# Designing a minibinder for a Halorubellus universal stress protein

How can a small helical protein cover aromatic side chains while also accommodating the charges around them? This site on a universal stress protein from Halorubellus poses that problem. Its phenylalanines offer nonpolar surface to bury, while nearby acidic and basic groups need either water or a polar partner.

Target sequence: MTLLVPYDGSALSKTALSRAQTFAEFTDEDLLALVVIPDEPGYAHRHDWLDPADTFDVGVVERKLTQEIRDVAPDAEVRAEFVENTEPTADTTMIVVRTIKEVAAELAVSVVFVGSQNAGKVTRPLASIGGTVADDARYDVHIVRHPDPEFADE

Starting binder, 68 residues: SNKELFKKLEEKVKSFPLKDSQTYKRLIRLFKIYKKKGDYSLDVIRYLASIFLILIEESEQIKRRLKQ

Backbone model:
């Protein structure tokens, strides 16, 4: 079974990744860090994925975030999902959360480790493209509410 | 093996410094219960590991307060 950690570079996601690595060590489960990169430079800037002088480049973002994940959880597999917002009524955060839920449903995920700001969005069953499949692919959610001091910036 | 994973987790918990925590004491008691039952299933190991994450969070909260 697989442990899933959505990673966005935040102190909470680093803390969630650290918890998941500890959990995997004792359960012998696969650890997957998921990076969802929307085709929207504004999203990348809000998450501080880019140096101010850099042109938006999904490959540069993927490499930077992959290295950060490896620094926290060396044994984690890393998966990047590049997504376009093709729905006029959906905001970028909704697309990111939907992608996380779709990956969780695709894999035999046992636990999703998330920061508190996304917890309510991830805990609901997926109303996926195919409908009800996520209700049968049960997973627990581990919620991280406070960043560990070692990841707290500044 | 599952039994090896169970023992690895138990050893890590026993070495944890926050021994006066109610979470620590519950973990130690639960390890004894499941050993007596001979239940080393992955479900049990995952349950105990999830409680250990709670103990870790308690420890980090103490560190945070001491740095303030």
């Amino acid at each position: 079974m697989t442990l899933l950690v959505p990673y966005d570079g935040s102190a909470l996601s680093k803390t969630a990744l650290s918890r998941a690595q500890t959990f995997a060590e004792f359960t012998d489960e696969d650890l997957l860090a998921l990076v969802v990169i929307p085709d929207e430079p504004g999203y990348a800037h809000r998450h501080d994925w880019l140096d101010p002088a850099d042109t938006f480049d999904v490959g540069v973002v993927e490499r930077k975030l992959t290295q950060e994940i490896r620094d926290v959880a060396p044994d984690a597999e890393v998966r990047a999902e590049f997504v376009e917002n093709t729905e006029p009524t959906a905001d970028t955060t909704m697309i990111v959360v939907r992608t996380i839920k779709e990956v969780a449903a695709e894999l035999a995920v046992s636990v999703v480790f998330v920061g508190s700001q996304n917890a309510g969005k991830v805990t609901r069953p997926l109303a996926s493209i195919g409908g009800t499949v996520a209700d049968d692919a049960r997973y627990d959610v581990h919620i991280v509410r406070h960043p560990d001091p070692e990841f707290a910036d500044e | 093996s599952n039994k090896e994973l169970f023992k690895k987790l138990e050893e890590k918990v026993k070495s944890f410094p926050l021994k006066d925590s109610q979470t620590y004491k519950r973990l130690i008691r639960l390890f004894k219960i499941y050993k007596k039952k001979g239940d080393y299933s992955l479900d049990v190991i995952r349950y105990l590991a999830s409680i250990f994450l709670i103990l870790i969070e308690e420890s980090e909260q103490i560190k945070r307060r001491l740095k303030q």

All structures and binding outcomes here come from prediction rather than measurement.

In the starting model, the binder's first helix lies against target Glu25, Phe26 and Asp28. Its third helix runs across target Phe23, Thr22 and Arg19 toward the loop from His146 to Pro149. Each variant is made from, and compared with, the best design so far, called the template.

1. Suppose K12E were present. Would the design become a poorer binder? Yes, it is predicted to be far poorer. Lys12, in the binder's first helix, rests against target Phe26, whereas the glutamate variant cannot be placed reliably on the target. Glutamate offers less hydrocarbon to the ring and may be repelled by target Glu25.

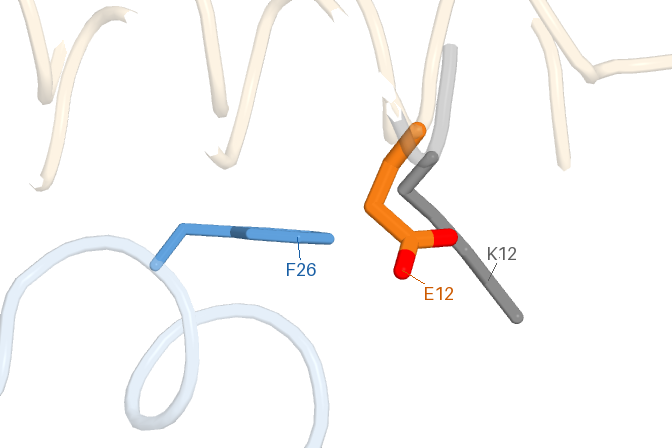
K12E beside target Phe26, with the old side chain in gray, the new one in orange and the target residue in blue. In every panel, a dashed line is a polar contact in that particular model; the text goes by what most predictions agree on, which may be fewer bonds.

2. Does L9F strengthen binding to the target? No, predicted binding gets weaker. Either side chain at this first-helix position meets target Phe26, but binder Lys8 now loses touch with target Glu25 and Phe26. The larger ring may crowd its neighbors, at a cost that added packing on target Thr22 and Thr27 apparently fails to repay.

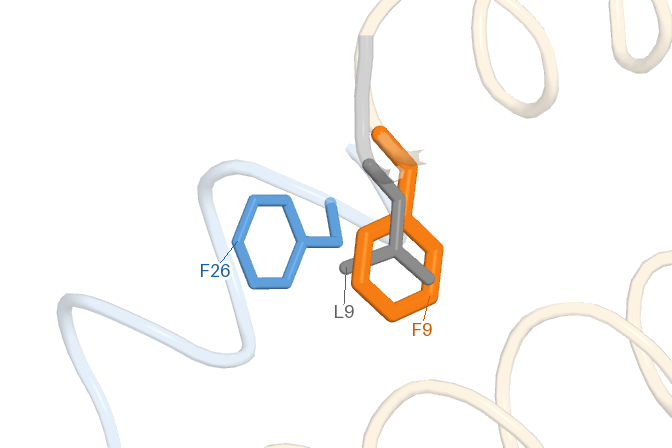
L9F beside target Phe26.

3. Is the binder improved by K12L/L42A/R46I? It appears not; predicted binding worsens greatly, and no dependable complex emerges. In the template, Lys12 touches target Phe26 and Leu42 grazes target Thr27. Binder Arg46, in the third helix, lies against target Phe23, pairs with Glu29 and hydrogen-bonds to Ser110. Isoleucine cannot supply those polar interactions, a plausible cost, although the three mutations cannot be judged separately.

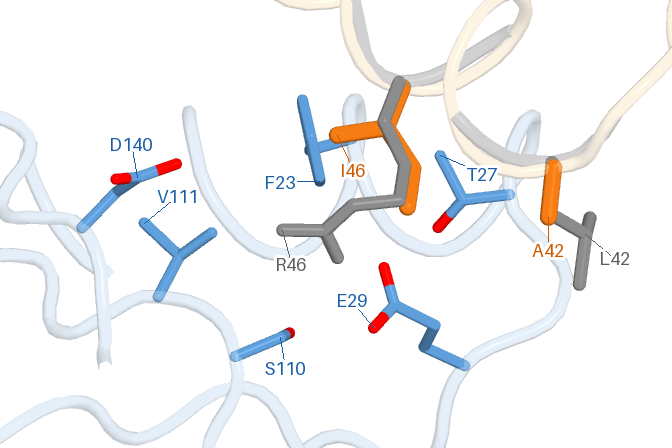
R46I and L42A laid onto the earlier design's pose, with target Phe23, Thr27, Glu29 and Ser110 among the residues drawn.

4. Does F31L weaken or strengthen binding? It strengthens it in the model. Position 31, in the binder's second helix, makes no lasting target contact with either side chain. Elsewhere, binder Leu5 gains packing against target Phe26 and Thr27, binder Leu42 settles onto Thr27, and binder Lys8 loses its packing on target Glu25. The effect seems indirect, perhaps a change in how the helices sit together. This variant becomes the template.

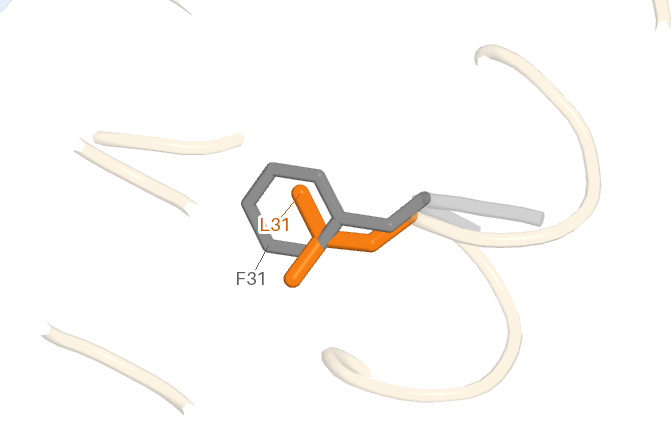
F31L, with no target residue near enough to be drawn.

5. Is L5N bad news for binding? No, the prediction is good news. Leu5, in the binder's first helix, lies against target Phe26, Thr27 and Asp28. Asparagine keeps the Phe26 contact and hydrogen-bonds to Asp28, while binder Gln61 picks up target His146. An amide probably suits this acidic edge better than a hydrocarbon does. The template now carries L5N/F31L.

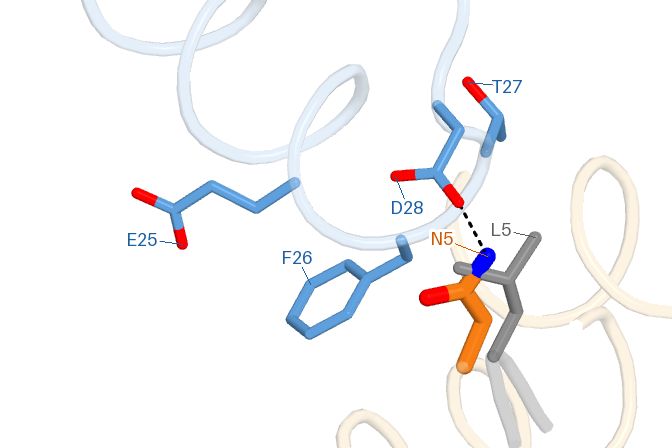
L5N with target Glu25, Phe26, Thr27 and Asp28.

6. Suppose the binder carried I45L/A49F/E60Q. Would it bind more poorly? Yes, far more poorly, according to the prediction. In the template, these third-helix positions meet target Phe26, Phe23 and the Asp148–Pro149 stretch, respectively. The variant has no trustworthy bound arrangement. A ring in place of the small Ala49 may cause crowding, but this variant alone cannot show which mutation matters.

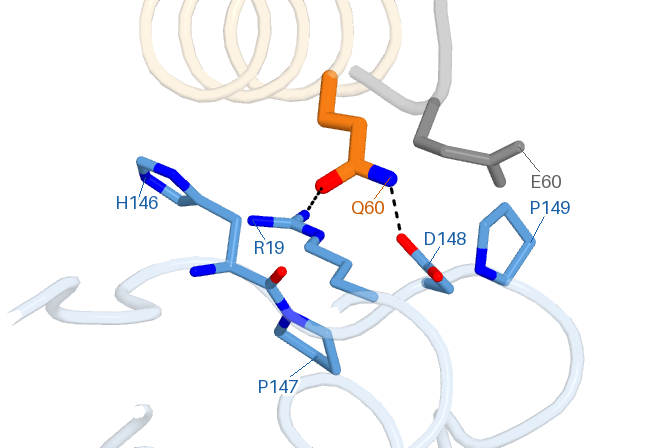
E60Q with target Arg19 and the loop from His146 to Pro149.

7. Does L9Y/S50A/R64S strengthen binding? No, computed binding gets much weaker. Binder Tyr9 retains the contact with target Phe26, and position 50 still only brushes target Phe23. Binder Arg64 rests on target His146, whereas serine merely skims Pro149. Binder Lys8 and Gln61 also lose their packing on target Phe26 and His146, respectively. Thinner contact at both ends of the interface may explain the combined result.

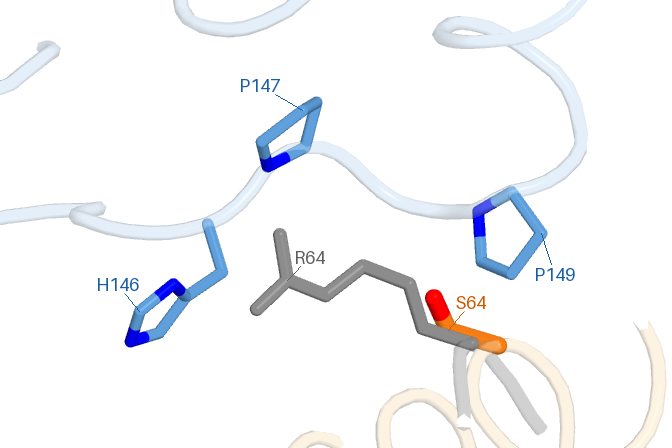
R64S with target His146, Pro147 and Pro149.

8. Is the binder improved by F52V? It appears not; modelled binding worsens. Valine at this third-helix position still reaches target Phe26, but binder Lys8 loses its hold on that ring and on the Glu25 backbone. Binder Arg64 gains polar links to the target loop while approaching the like charge of target Arg19. The smaller side chain probably supports the cluster around Phe26 less well.

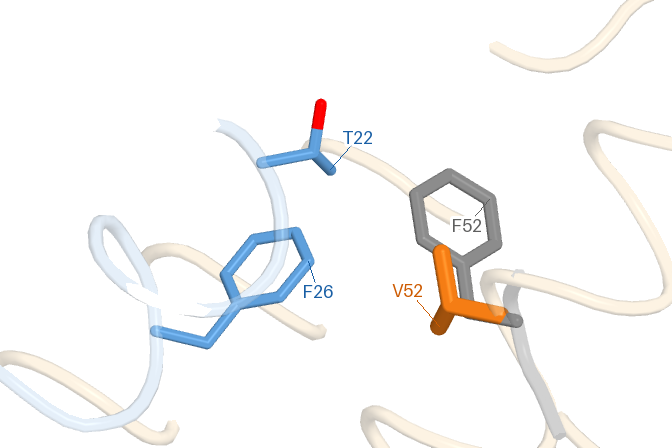
F52V with target Thr22 and Phe26.

9. Does E60N weaken or strengthen binding? It is predicted to weaken it. Glu60, in the binder's third helix, lies against target Asp148 and Pro149 despite sharing the aspartate's charge. Asparagine keeps Pro149 and hydrogen-bonds to Asp148, which looks favorable locally. However, binder Ile56 parts from target Arg19 and binder Gln61 from target His146, and these losses may outweigh the new bond.

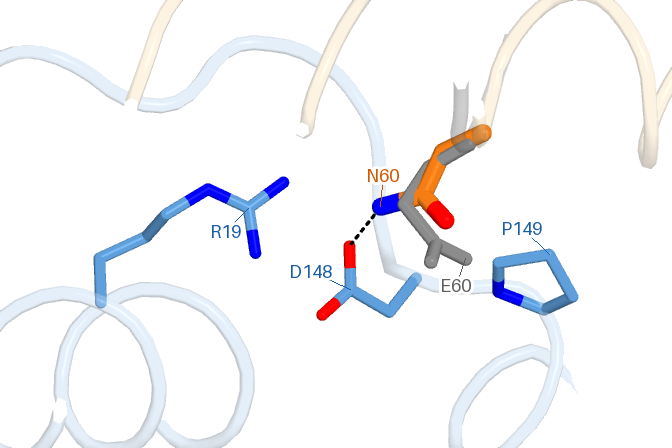
E60N with target Arg19, Asp148 and Pro149.

10. Is L53A bad news for binding? Yes, the prediction is very bad news. From the binder's third helix, Leu53 nestles among target Arg19, Thr22, Phe23 and His142. With alanine, the model finds no convincing way to seat the binder. A methyl group presumably leaves this central space unfilled.

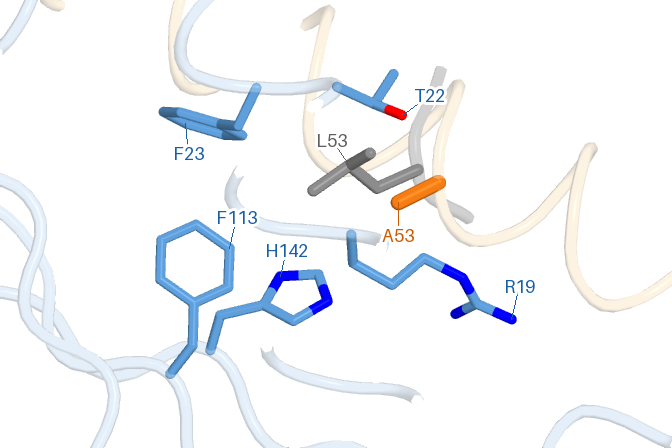
L53A with target Arg19, Thr22, Phe23, Phe113 and His142.

11. Suppose E60D were present. Would this be a poorer binder? Yes, a much poorer one is predicted. Binder Asp60 keeps target Pro149 and gains a salt bridge to target Arg19, but stays near the negative Asp148 without packing against it. Binder Gln61 again loses target His146. Together with E60N, this suggests that glutamate's length matters, though the contacts do not explain so large a drop.

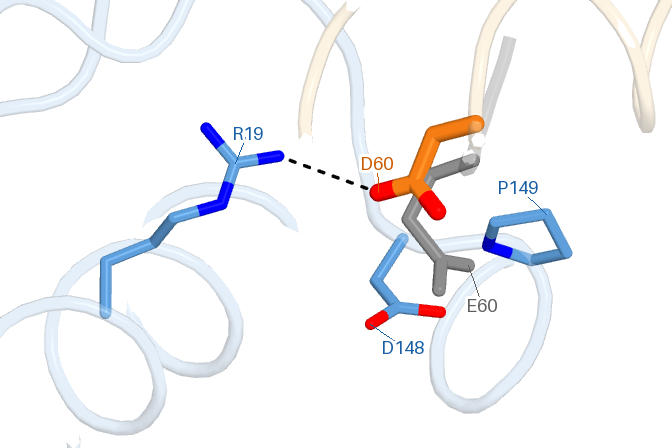
E60D with target Arg19, Asp148 and Pro149.

12. Does L42R strengthen binding? No, binding is expected to weaken. Leu42, in the binder's third helix, sits against target Thr27, while arginine only grazes Thr27 and Glu29 and forms no salt bridge. Binder Arg46 gains a hydrogen bond to target Ser110, and binder Gln61 slips off target His146. The mutation seems to trade useful packing for an unpaired charge.

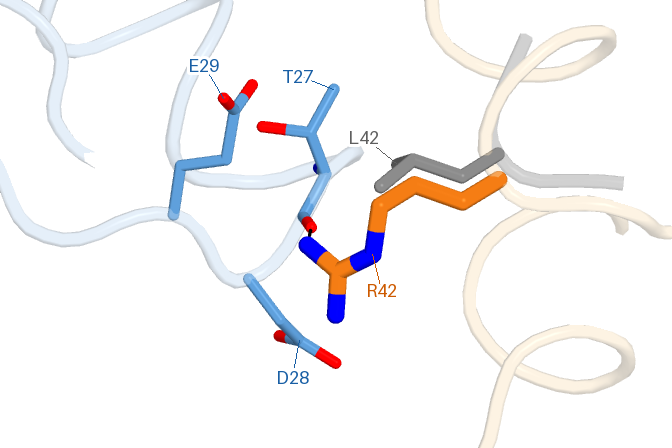
L42R with target Thr27, Asp28 and Glu29.

13. Is the binder improved by L9E? It appears not; predicted binding worsens. Glutamate keeps leucine's contact with target Phe26 and also touches Glu25, which now pairs with binder Lys12. Binder Asn5 exchanges its Phe26 packing and Asp28 bond for hydrogen bonds to the target backbone, and binder Lys8 loses its bond to the Glu25 backbone. A carboxylate is probably a poor cover for an aromatic ring flanked by acids.

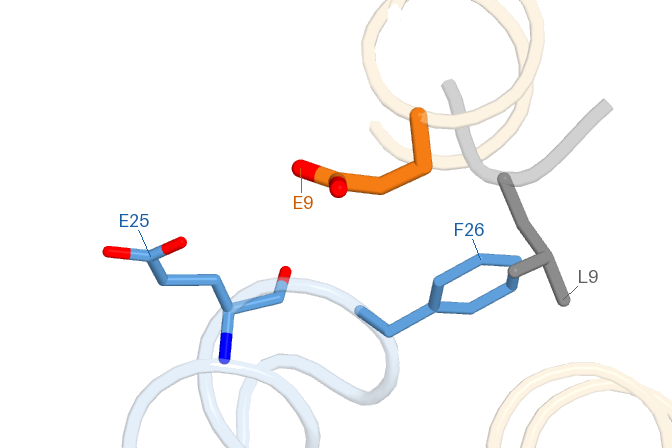
L9E with target Glu25 and Phe26.

14. Does A49F alone weaken or strengthen binding? It weakens predicted binding severely. Binder Ala49 fits against target Phe23, and with phenylalanine there, no reliable complex is found. The likely reason is that the helices approach too closely to admit another ring. This mutation could by itself account for variant 6, leaving the effects of I45L and E60Q unknown.

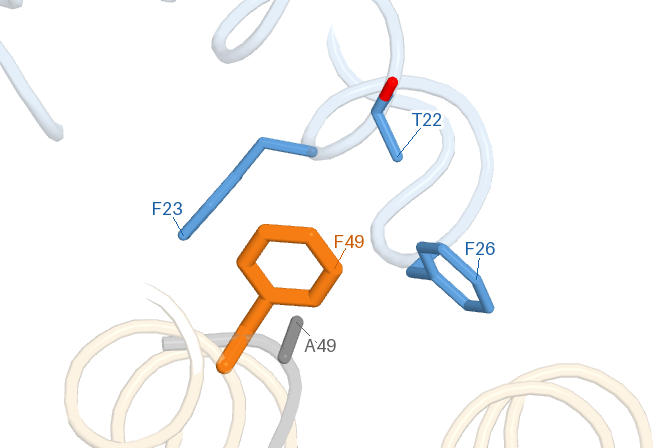
A49F with target Thr22, Phe23 and Phe26.

15. Is L9M/I56M/R64A bad news for binding? Yes, computed binding is far worse. Binder Met9 stays on target Phe26, position 56 shifts from target Arg19 to Thr22, and position 64 gives up target His146 for a glancing touch on Pro149. Binder Asn5 and Lys8 lose hydrogen bonds as well. As in variant 7, shortening Arg64 accompanies a large loss, but both variants also alter Leu9, so the cause remains open.

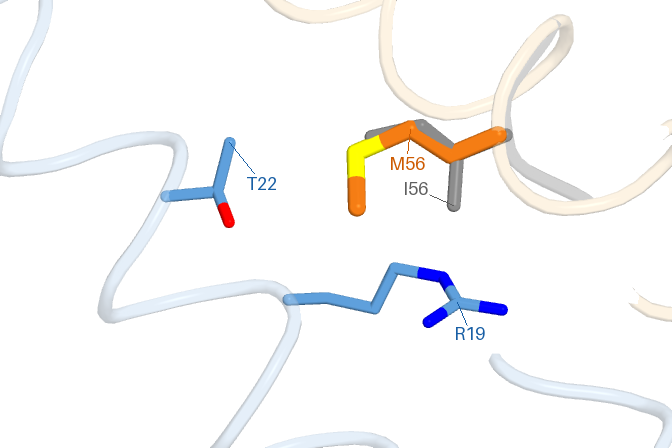
I56M with target Arg19 and Thr22.

16. Suppose K7F/L18F/I54D were present. Would the design become a poorer binder? No, it is predicted to be a better one. Binder positions 7, in the first helix, and 18, in a loop, have no persistent target contact before or after. Nor does binder Ile54, though aspartate there just reaches target His142. Elsewhere, binder Ser50 gains a hydrogen bond to His142, and binder Asn5 one to the backbone of target Phe26. Binder Glu57 gives up its salt bridge with target Arg19, escapes the like charge of Asp148 and bonds to the Arg145 backbone. This rearrangement may explain the gain, but no single mutation can be credited. All three are kept.

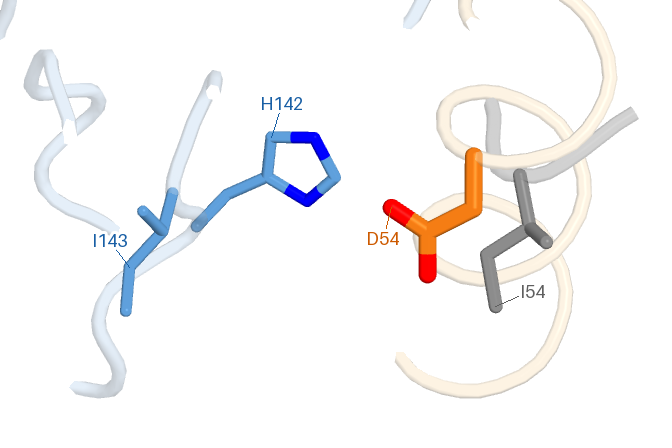
I54D with target His142 and Ile143.

The best design overall is variant 16, which carries L5N/K7F/L18F/F31L/I54D and is predicted to bind far better than the starting binder.

Final sequence: SNKENFFKLEEKVKSFPFKDSQTYKRLIRLLKIYKKKGDYSLDVIRYLASIFLDLIEESEQIKRRLKQ

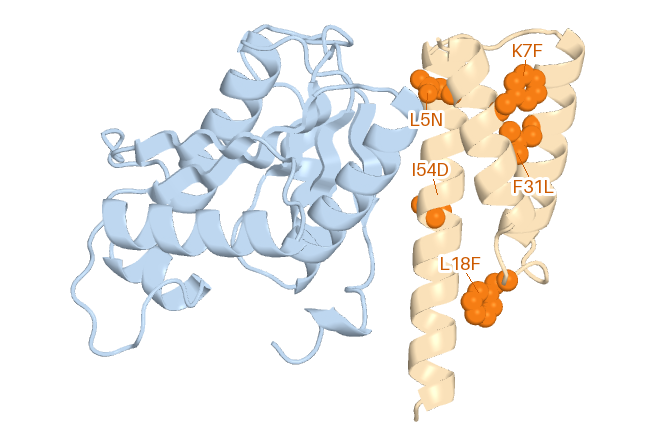
The whole final complex, with the target in pale blue, the binder in pale orange and the side chains that differ from the start as orange spheres.

The predictions favor a closely fitted nonpolar center. On the binder, that means a side chain with leucine's bulk at 53, reaching target Phe23 and its neighbors, and a very small one at 49. Around target Phe26, they favor binder Leu9, Lys12 and Phe52 over the single replacements tried, with Leu42 covering target Thr27.

At the edges, the favored design is polar. Binder Asn5 bonds to target Asp28, and binder Glu60 reaches along target Asp148 and Pro149. Binder Arg46 pairs with target Glu29, while binder Ser50 and Glu57 bond to target His142 and the loop backbone, although none of these three is tested alone. Positions outside the interface, such as 31, can also improve predicted binding.

The predictions argue against bulk at binder position 49, smaller side chains at 52, 53 or 60, glutamate at 9 or 12, phenylalanine at 9 and arginine at 42. They also suggest caution in trimming Arg64. A new hydrogen bond or salt bridge seems worth having here mainly when the surrounding packing survives.